Edits to a minibinder against a YgjP-like metallopeptidase domain

The target was a YgjP-like metallopeptidase domain-containing protein from the Parcubacteria group.

Target sequence: MHLGRRNRKQYLRVRENARALIRARIEHFNAVYGFRVGKVFIKNHKSHWGSCSEKGNLNFNYKLVFLPAEIADYIIVHELCHLAEFNHSSRFWSLVERATPHHKTFRKQLRLIEQKR

Starting binder sequence: SAQEKLDKTFDETLKTSASLNKLAPKEEKKAGKPGFGKKVFKIFMKMLQKVDKAQEAVDKAEQ

Co-folded model of the target and the binder:
Amino acid sequence: MHLGRRNRKQYLRVRENARALIRARIEHFNAVYGFRVGKVFIKNHKSHWGSCSEKGNLNFNYKLVFLPAEIADYIIVHELCHLAEFNHSSRFWSLVERATPHHKTFRKQLRLIEQKR
Amino acid sequence: SAQEKLDKTFDETLKTSASLNKLAPKEEKKAGKPGFGKKVFKIFMKMLQKVDKAQEAVDKAEQ
């Protein structure tokens, strides 16, 4: 019964590691864009890496810290760009490309990860 | 126990991930190609699968 408390302590450490990494990368990439970023939530989802709410809040899966850094960065930039473009329009992809010029490669690699999960 | 496996998996994966992420940008620079090589990418995928399985075991035990 109290195994959950030990699990929660280690999970909180991994989650806080993920939060620190993601906040630092958001700050890094947002220097390019200057978007107004709301709250950043770290979640444990089975299938989703990130999302952006209409209020400008960003959500990221804690497992992002276990991905190759360039793919994790792509995911972060992807959600940041949703602050300006809700749809995956040509303008959205132009925004993503400004910070991640090789996003097509990373997107393909991410799809391979999702298929094999 | 499932929790002990998850903790060990976390520690091992964080260390390996950090090492691979330091190495992979250097290999990209040498090759002039974006992203990770196929071999390194497969290692990341296997590590993520281990984390997923360990987390599922903990989630089931806590239900």

All structures and binding outcomes here were predicted by computation, not measured.

Mutant 1. When p.Leu14Gln, p.Asn21Ser and p.Lys42Phe were introduced, the predicted complex was weaker than with the starting binder, the initial template. In binder helix 1, Leu14 had rested against target Phe66, and Asn21 had hydrogen-bonded to the backbone of target Ala69. Binder Lys42 had no consistent partner. The mutant could not be placed reliably, and no single edit could be blamed.

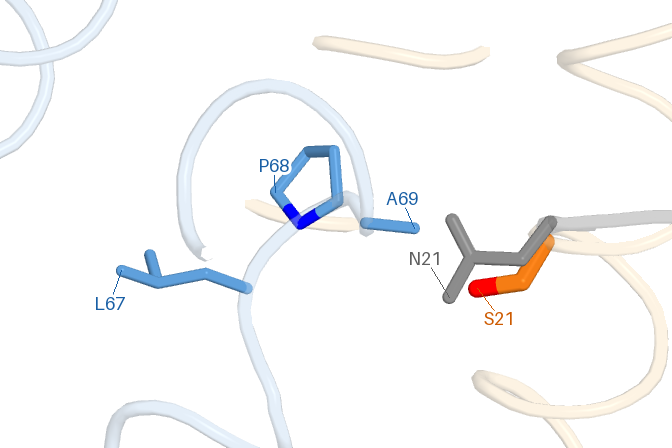
Binder edit p.Asn21Ser, with the old side chain gray, the new one orange, and target Leu67, Pro68 and Ala69 blue. Here and below, any dashes link polar atoms that lie close in one sampled model; the text follows the consensus of the predictions, so the two can differ.

Mutant 2. Following p.Val51Glu, the complex showed impaired predicted binding. The valine, in binder helix 2, had lain against target Lys63 and Phe66. The mutant's position was uncertain, but a carboxylate beside the aromatic ring may have cost more than any attraction to the lysine repaid.

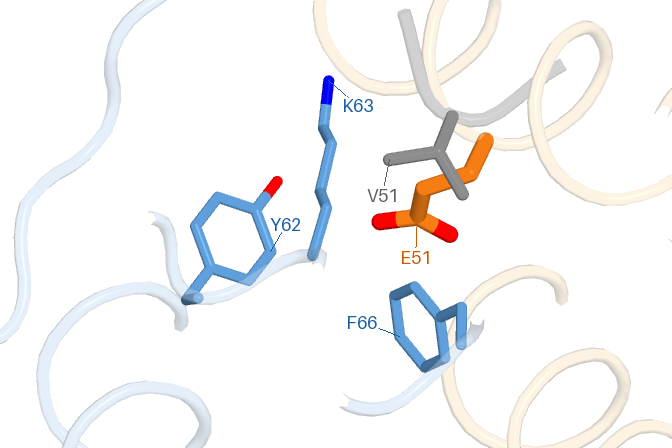
Binder edit p.Val51Glu with target Tyr62, Lys63 and Phe66.

Mutant 3. Due to p.Asn21Met, p.Gly35Leu and p.Asp52Tyr, the modelled interaction was severely undermined. Binder Asn21 had bonded to the target backbone, the backbone of binder loop residue Gly35 to target Glu70, and binder Asp52 had formed salt bridges with target Lys63 and Arg117. No dependable arrangement emerged. Losing polar bonds or loop flexibility could each have contributed.

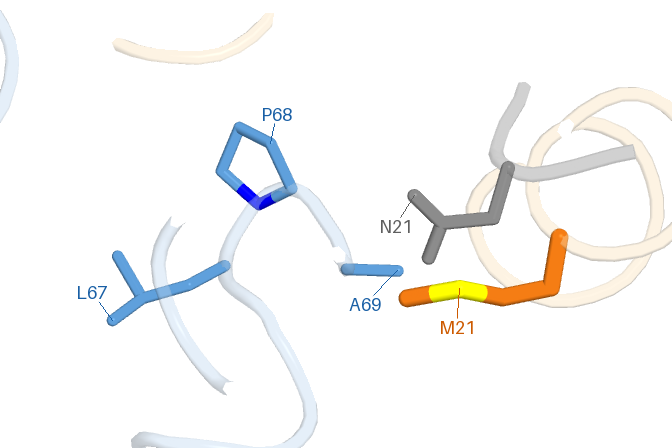
Binder edit p.Asn21Met, overlaid on the template's pose, with target Leu67, Pro68 and Ala69.

Mutant 4. Assessed p.Phe41Ser; the binder was predicted to perform like the template, which was retained. The helix 2 phenylalanine had covered target Ile71, Gln109, Leu112 and Ile113, whereas serine only grazed Ile113. New contacts elsewhere, including a hydrogen bond from the binder's Phe36 backbone to target Gln109, may have compensated.

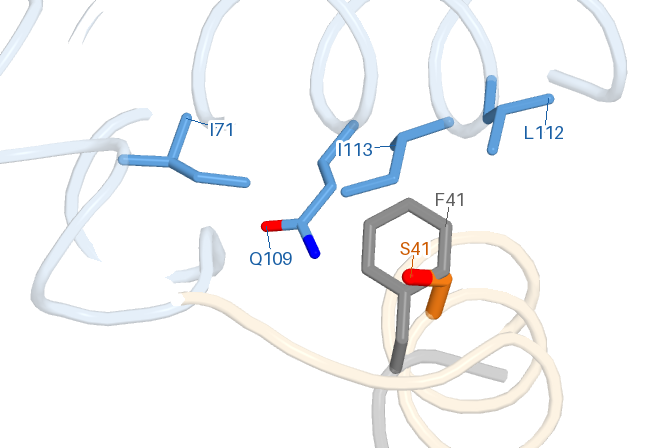
Binder edit p.Phe41Ser with target Ile71, Gln109, Leu112 and Ile113.

Mutant 5. The edit p.Leu48Arg was, by prediction, a major setback. The leucine, in binder helix 2, had nestled against target Trp49, Lys63 and Arg117. Arginine could not be located with confidence, but a positive charge between two basic target residues was probably unwelcome.

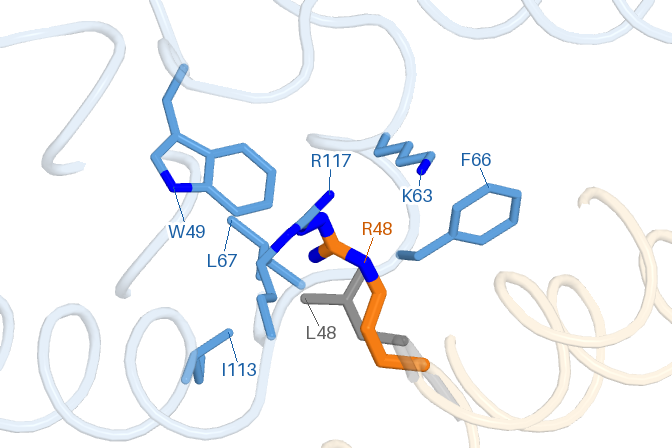
Binder edit p.Leu48Arg with target residues including Trp49, Lys63 and Arg117.

Mutant 6. The computed interaction between the target and the p.Phe10Asn, p.Ser17Glu and p.Phe36Ser variant suffered greatly. Binder Phe10 had contacted target Val14, Tyr62 and Phe66, binder Ser17 had hydrogen-bonded to the backbone of target Val65, and binder Phe36 had leaned on target Pro68. The new contacts were unresolved. Lost nonpolar surface and crowding by glutamate were both plausible causes.

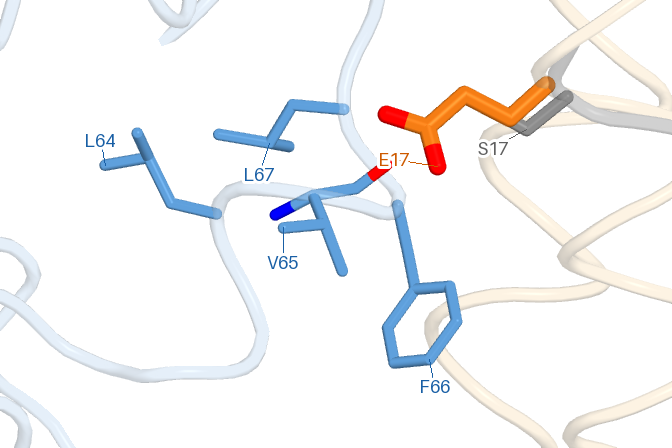
Binder edit p.Ser17Glu, overlaid on the template's pose, with target Leu64, Val65, Phe66 and Leu67.

Mutant 7. When p.Asp7His, p.Phe41Thr and p.Val51Met were introduced, the predicted complex was essentially no different, and the template stayed. Binder His7 met target Gln10 as aspartate had, while binder Thr41 merely brushed target Ile113. Binder Met51 kept target Phe66 and exchanged Lys63 for Tyr62, suggesting that this position could accept another nonpolar side chain.

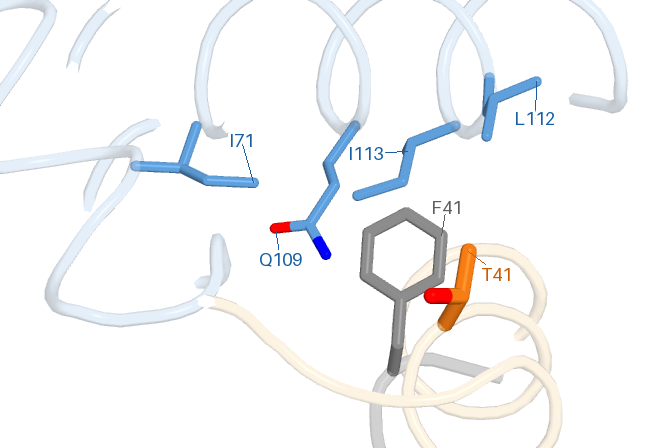
Binder edit p.Phe41Thr with target Ile71, Gln109, Leu112 and Ile113.

Mutant 8. Following p.Asn21Leu, the complex showed impaired binding in the prediction. No trustworthy placement was found. Leucine resembles asparagine in size but cannot supply its side-chain hydrogen bond to the backbone of target Ala69, so this lone edit suggested that the amide mattered.

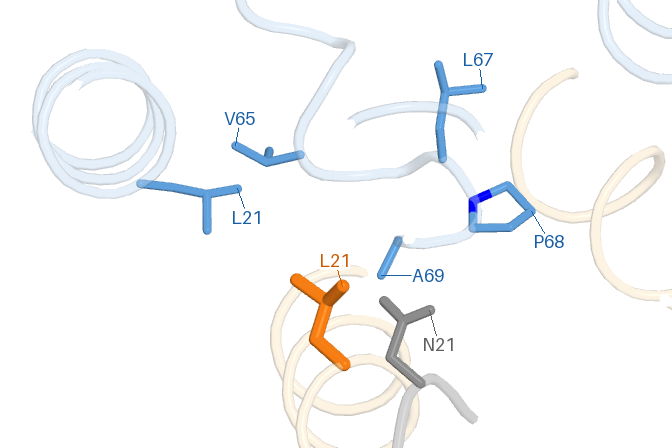
Binder edit p.Asn21Leu, overlaid on the template's pose, with target residues including Leu67, Pro68 and Ala69.

Mutant 9. Due to p.Gln55Glu, the modelled interaction was greatly reinforced, and this mutant became the template. The glutamate, in binder helix 2, preserved glutamine's hydrogen bond to target Tyr62 and added a salt bridge with target Lys63. Complementary charge with little change of shape probably explained the gain. Binder Ser17 and Phe44 also picked up contacts with target Phe66, and binder Asn21 bonded to the backbone of target Leu67.

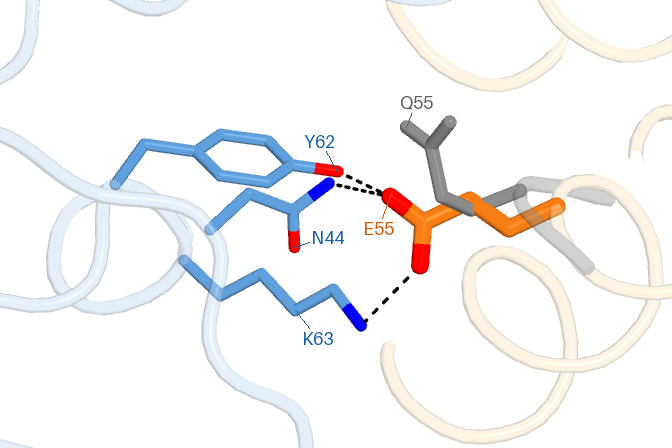
Binder edit p.Gln55Glu with target Asn44, Tyr62 and Lys63.

Mutant 10. Assessed p.Val51Lys, p.Asp52Leu and p.Glu62Arg; the binder was predicted to underperform the template by a wide margin. Binder Val51 had touched target Phe66, binder Asp52 had paired with target Lys63 and Arg117, and binder Glu62 had no lasting contact. The mutant's geometry was unreliable, but every edit made helix 2 more positive, which likely clashed with this basic part of the target.

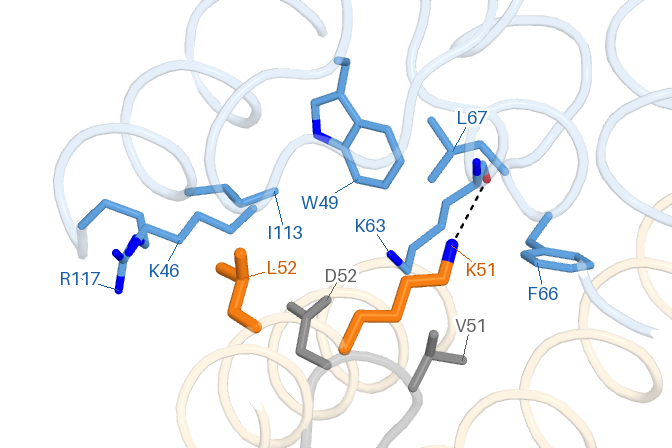
Binder edits p.Val51Lys and p.Asp52Leu with target residues including Lys46, Lys63, Phe66 and Arg117.

Mutant 11. The edit p.Phe36Val was a predicted improvement and was carried into the template. In the binder loop, phenylalanine had reached only target Pro68. Valine also met target Ile71 and Gln109, and its backbone hydrogen-bonded to Gln109. The smaller, branched side chain may have let the loop settle closer.

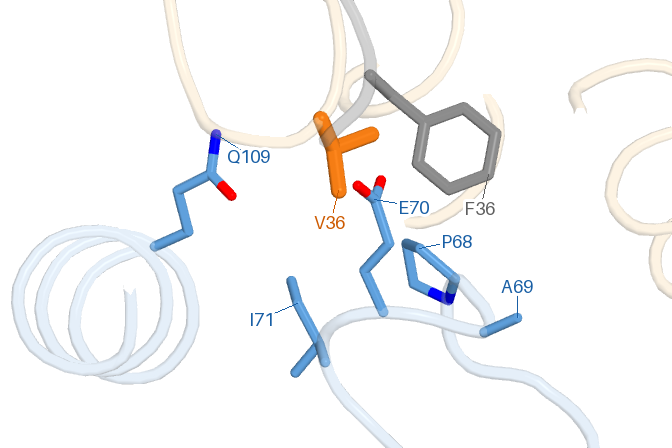
Binder edit p.Phe36Val with target residues including Pro68, Ile71 and Gln109.

Mutant 12. The computed interaction between the target and the p.Phe44Met variant suffered. In binder helix 2, phenylalanine had spanned target Phe66, Leu67 and Pro68; methionine lost Phe66. Binder Asn21 also lost its bond to the backbone of target Leu67, and binder Glu28 approached the like-charged target Glu70. The ring may have helped seat both helices.

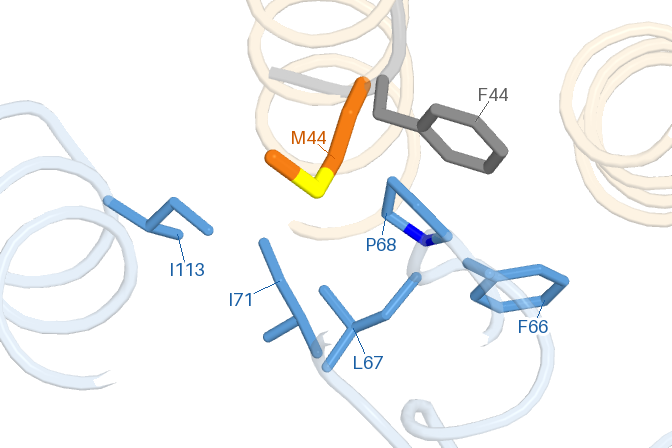
Binder edit p.Phe44Met with target residues including Phe66, Leu67 and Pro68.

Mutant 13. When p.Phe10Leu, p.Met45Lys and p.Asp59Glu were introduced, the predicted complex was tighter, and all three entered the template. Binder Leu10 kept target Gln10, Tyr62 and Phe66 while trading Val14 for Tyr11. Binder Lys45 kept target Ile113, gave up Lys116 and hydrogen-bonded to the backbone of Leu112. At binder position 59, the salt bridge moved from target Arg5 to Lys46. The edits' separate contributions remained unknown.

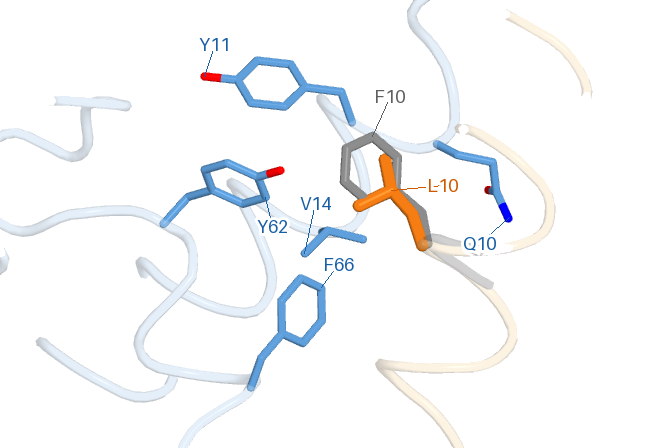
Binder edit p.Phe10Leu with target Gln10, Tyr11, Val14, Tyr62 and Phe66.

Mutant 14. Following p.Ile43Leu, the complex showed about the same predicted binding, and the edit was not kept. Neither side chain at this helix 2 position engaged the target consistently. A hydrogen bond from binder Asp11 to target Gln10 disappeared without evident cost.

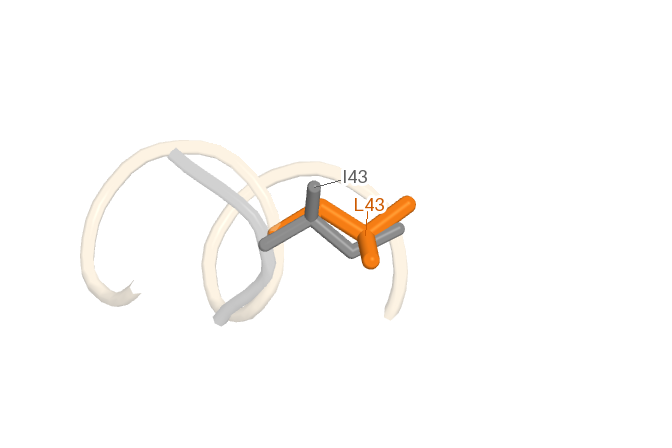
Binder edit p.Ile43Leu, with no target residue near enough to draw.

Mutant 15. With p.Asp7Asn, the modelled interaction was largely undisturbed, and the template stood. The asparagine, in binder helix 1, still lay against target Gln10 and added a hydrogen bond to the backbone of target Asn7. Binder Asp11 lost its bond to target Gln10, perhaps cancelling the gain.

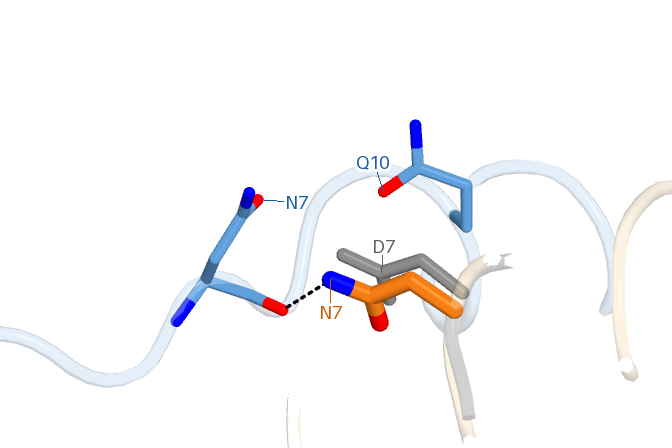
Binder edit p.Asp7Asn with target Asn7 and Gln10.

Mutant 16. Assessed p.Asp7Asn, p.Leu23Lys and p.Phe41Ala; the binder was predicted to perform like the template and did not replace it. Binder Asn7 repeated its bond to the target backbone, and binder position 23 had no steady partner before or after. Of the phenylalanine's contacts, binder Ala41 retained only target Ile113. Binder Val36 stopped packing against target Ile71 and Gln109, but binder Pro34 gained target Thr105 and Phe106, possibly offsetting these losses.

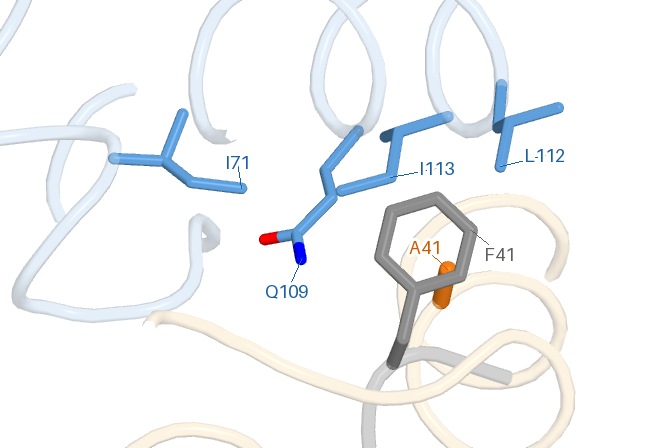
Binder edit p.Phe41Ala with target Ile71, Gln109, Leu112 and Ile113.

The best design was mutant 13, carrying p.Phe10Leu, p.Phe36Val, p.Met45Lys, p.Gln55Glu and p.Asp59Glu. Its predicted binding was far better than the starting binder's, and its interface was modelled with confidence.

Final binder sequence: SAQEKLDKTLDETLKTSASLNKLAPKEEKKAGKPGVGKKVFKIFKKMLQKVDKAEEAVEKAEQ

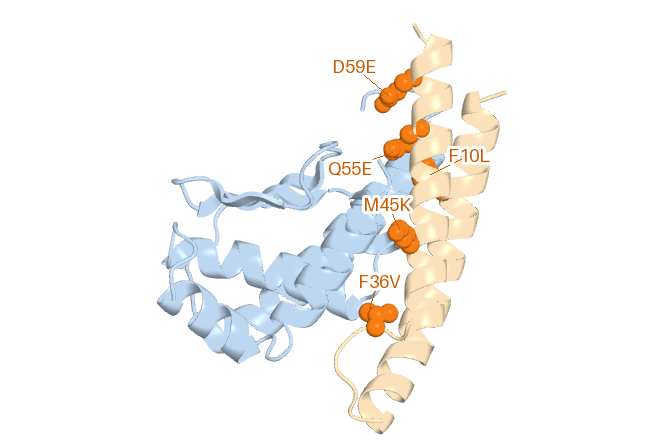
The final complex, with the target pale blue, the binder pale orange and side chains that differ from the start as orange spheres.

The predictions favored a binder that surrounded target Phe66, Leu67 and Pro68 with nonpolar side chains, supplied here by binder Leu10, Leu14, Val36, Phe44, Leu48 and Val51. An aromatic ring was preferred to methionine at binder position 44, and compact valine to phenylalanine at 36. Beside this patch, they favored acids facing target Lys63 and Lys46: most clearly binder Glu55, with Asp52 and Glu59 supported only by combined edits. They also favored binder Asn21, whose amide bonded to the target backbone.

Binder position 41 tolerated small side chains despite its broad contacts, and the edits tried at 7, 23 and 43 made little difference. The changes to avoid, by prediction, were arginine at binder position 48, a charge at 51, replacement of Asn21 or Phe44, and added positive charge facing target Lys63 and Arg117.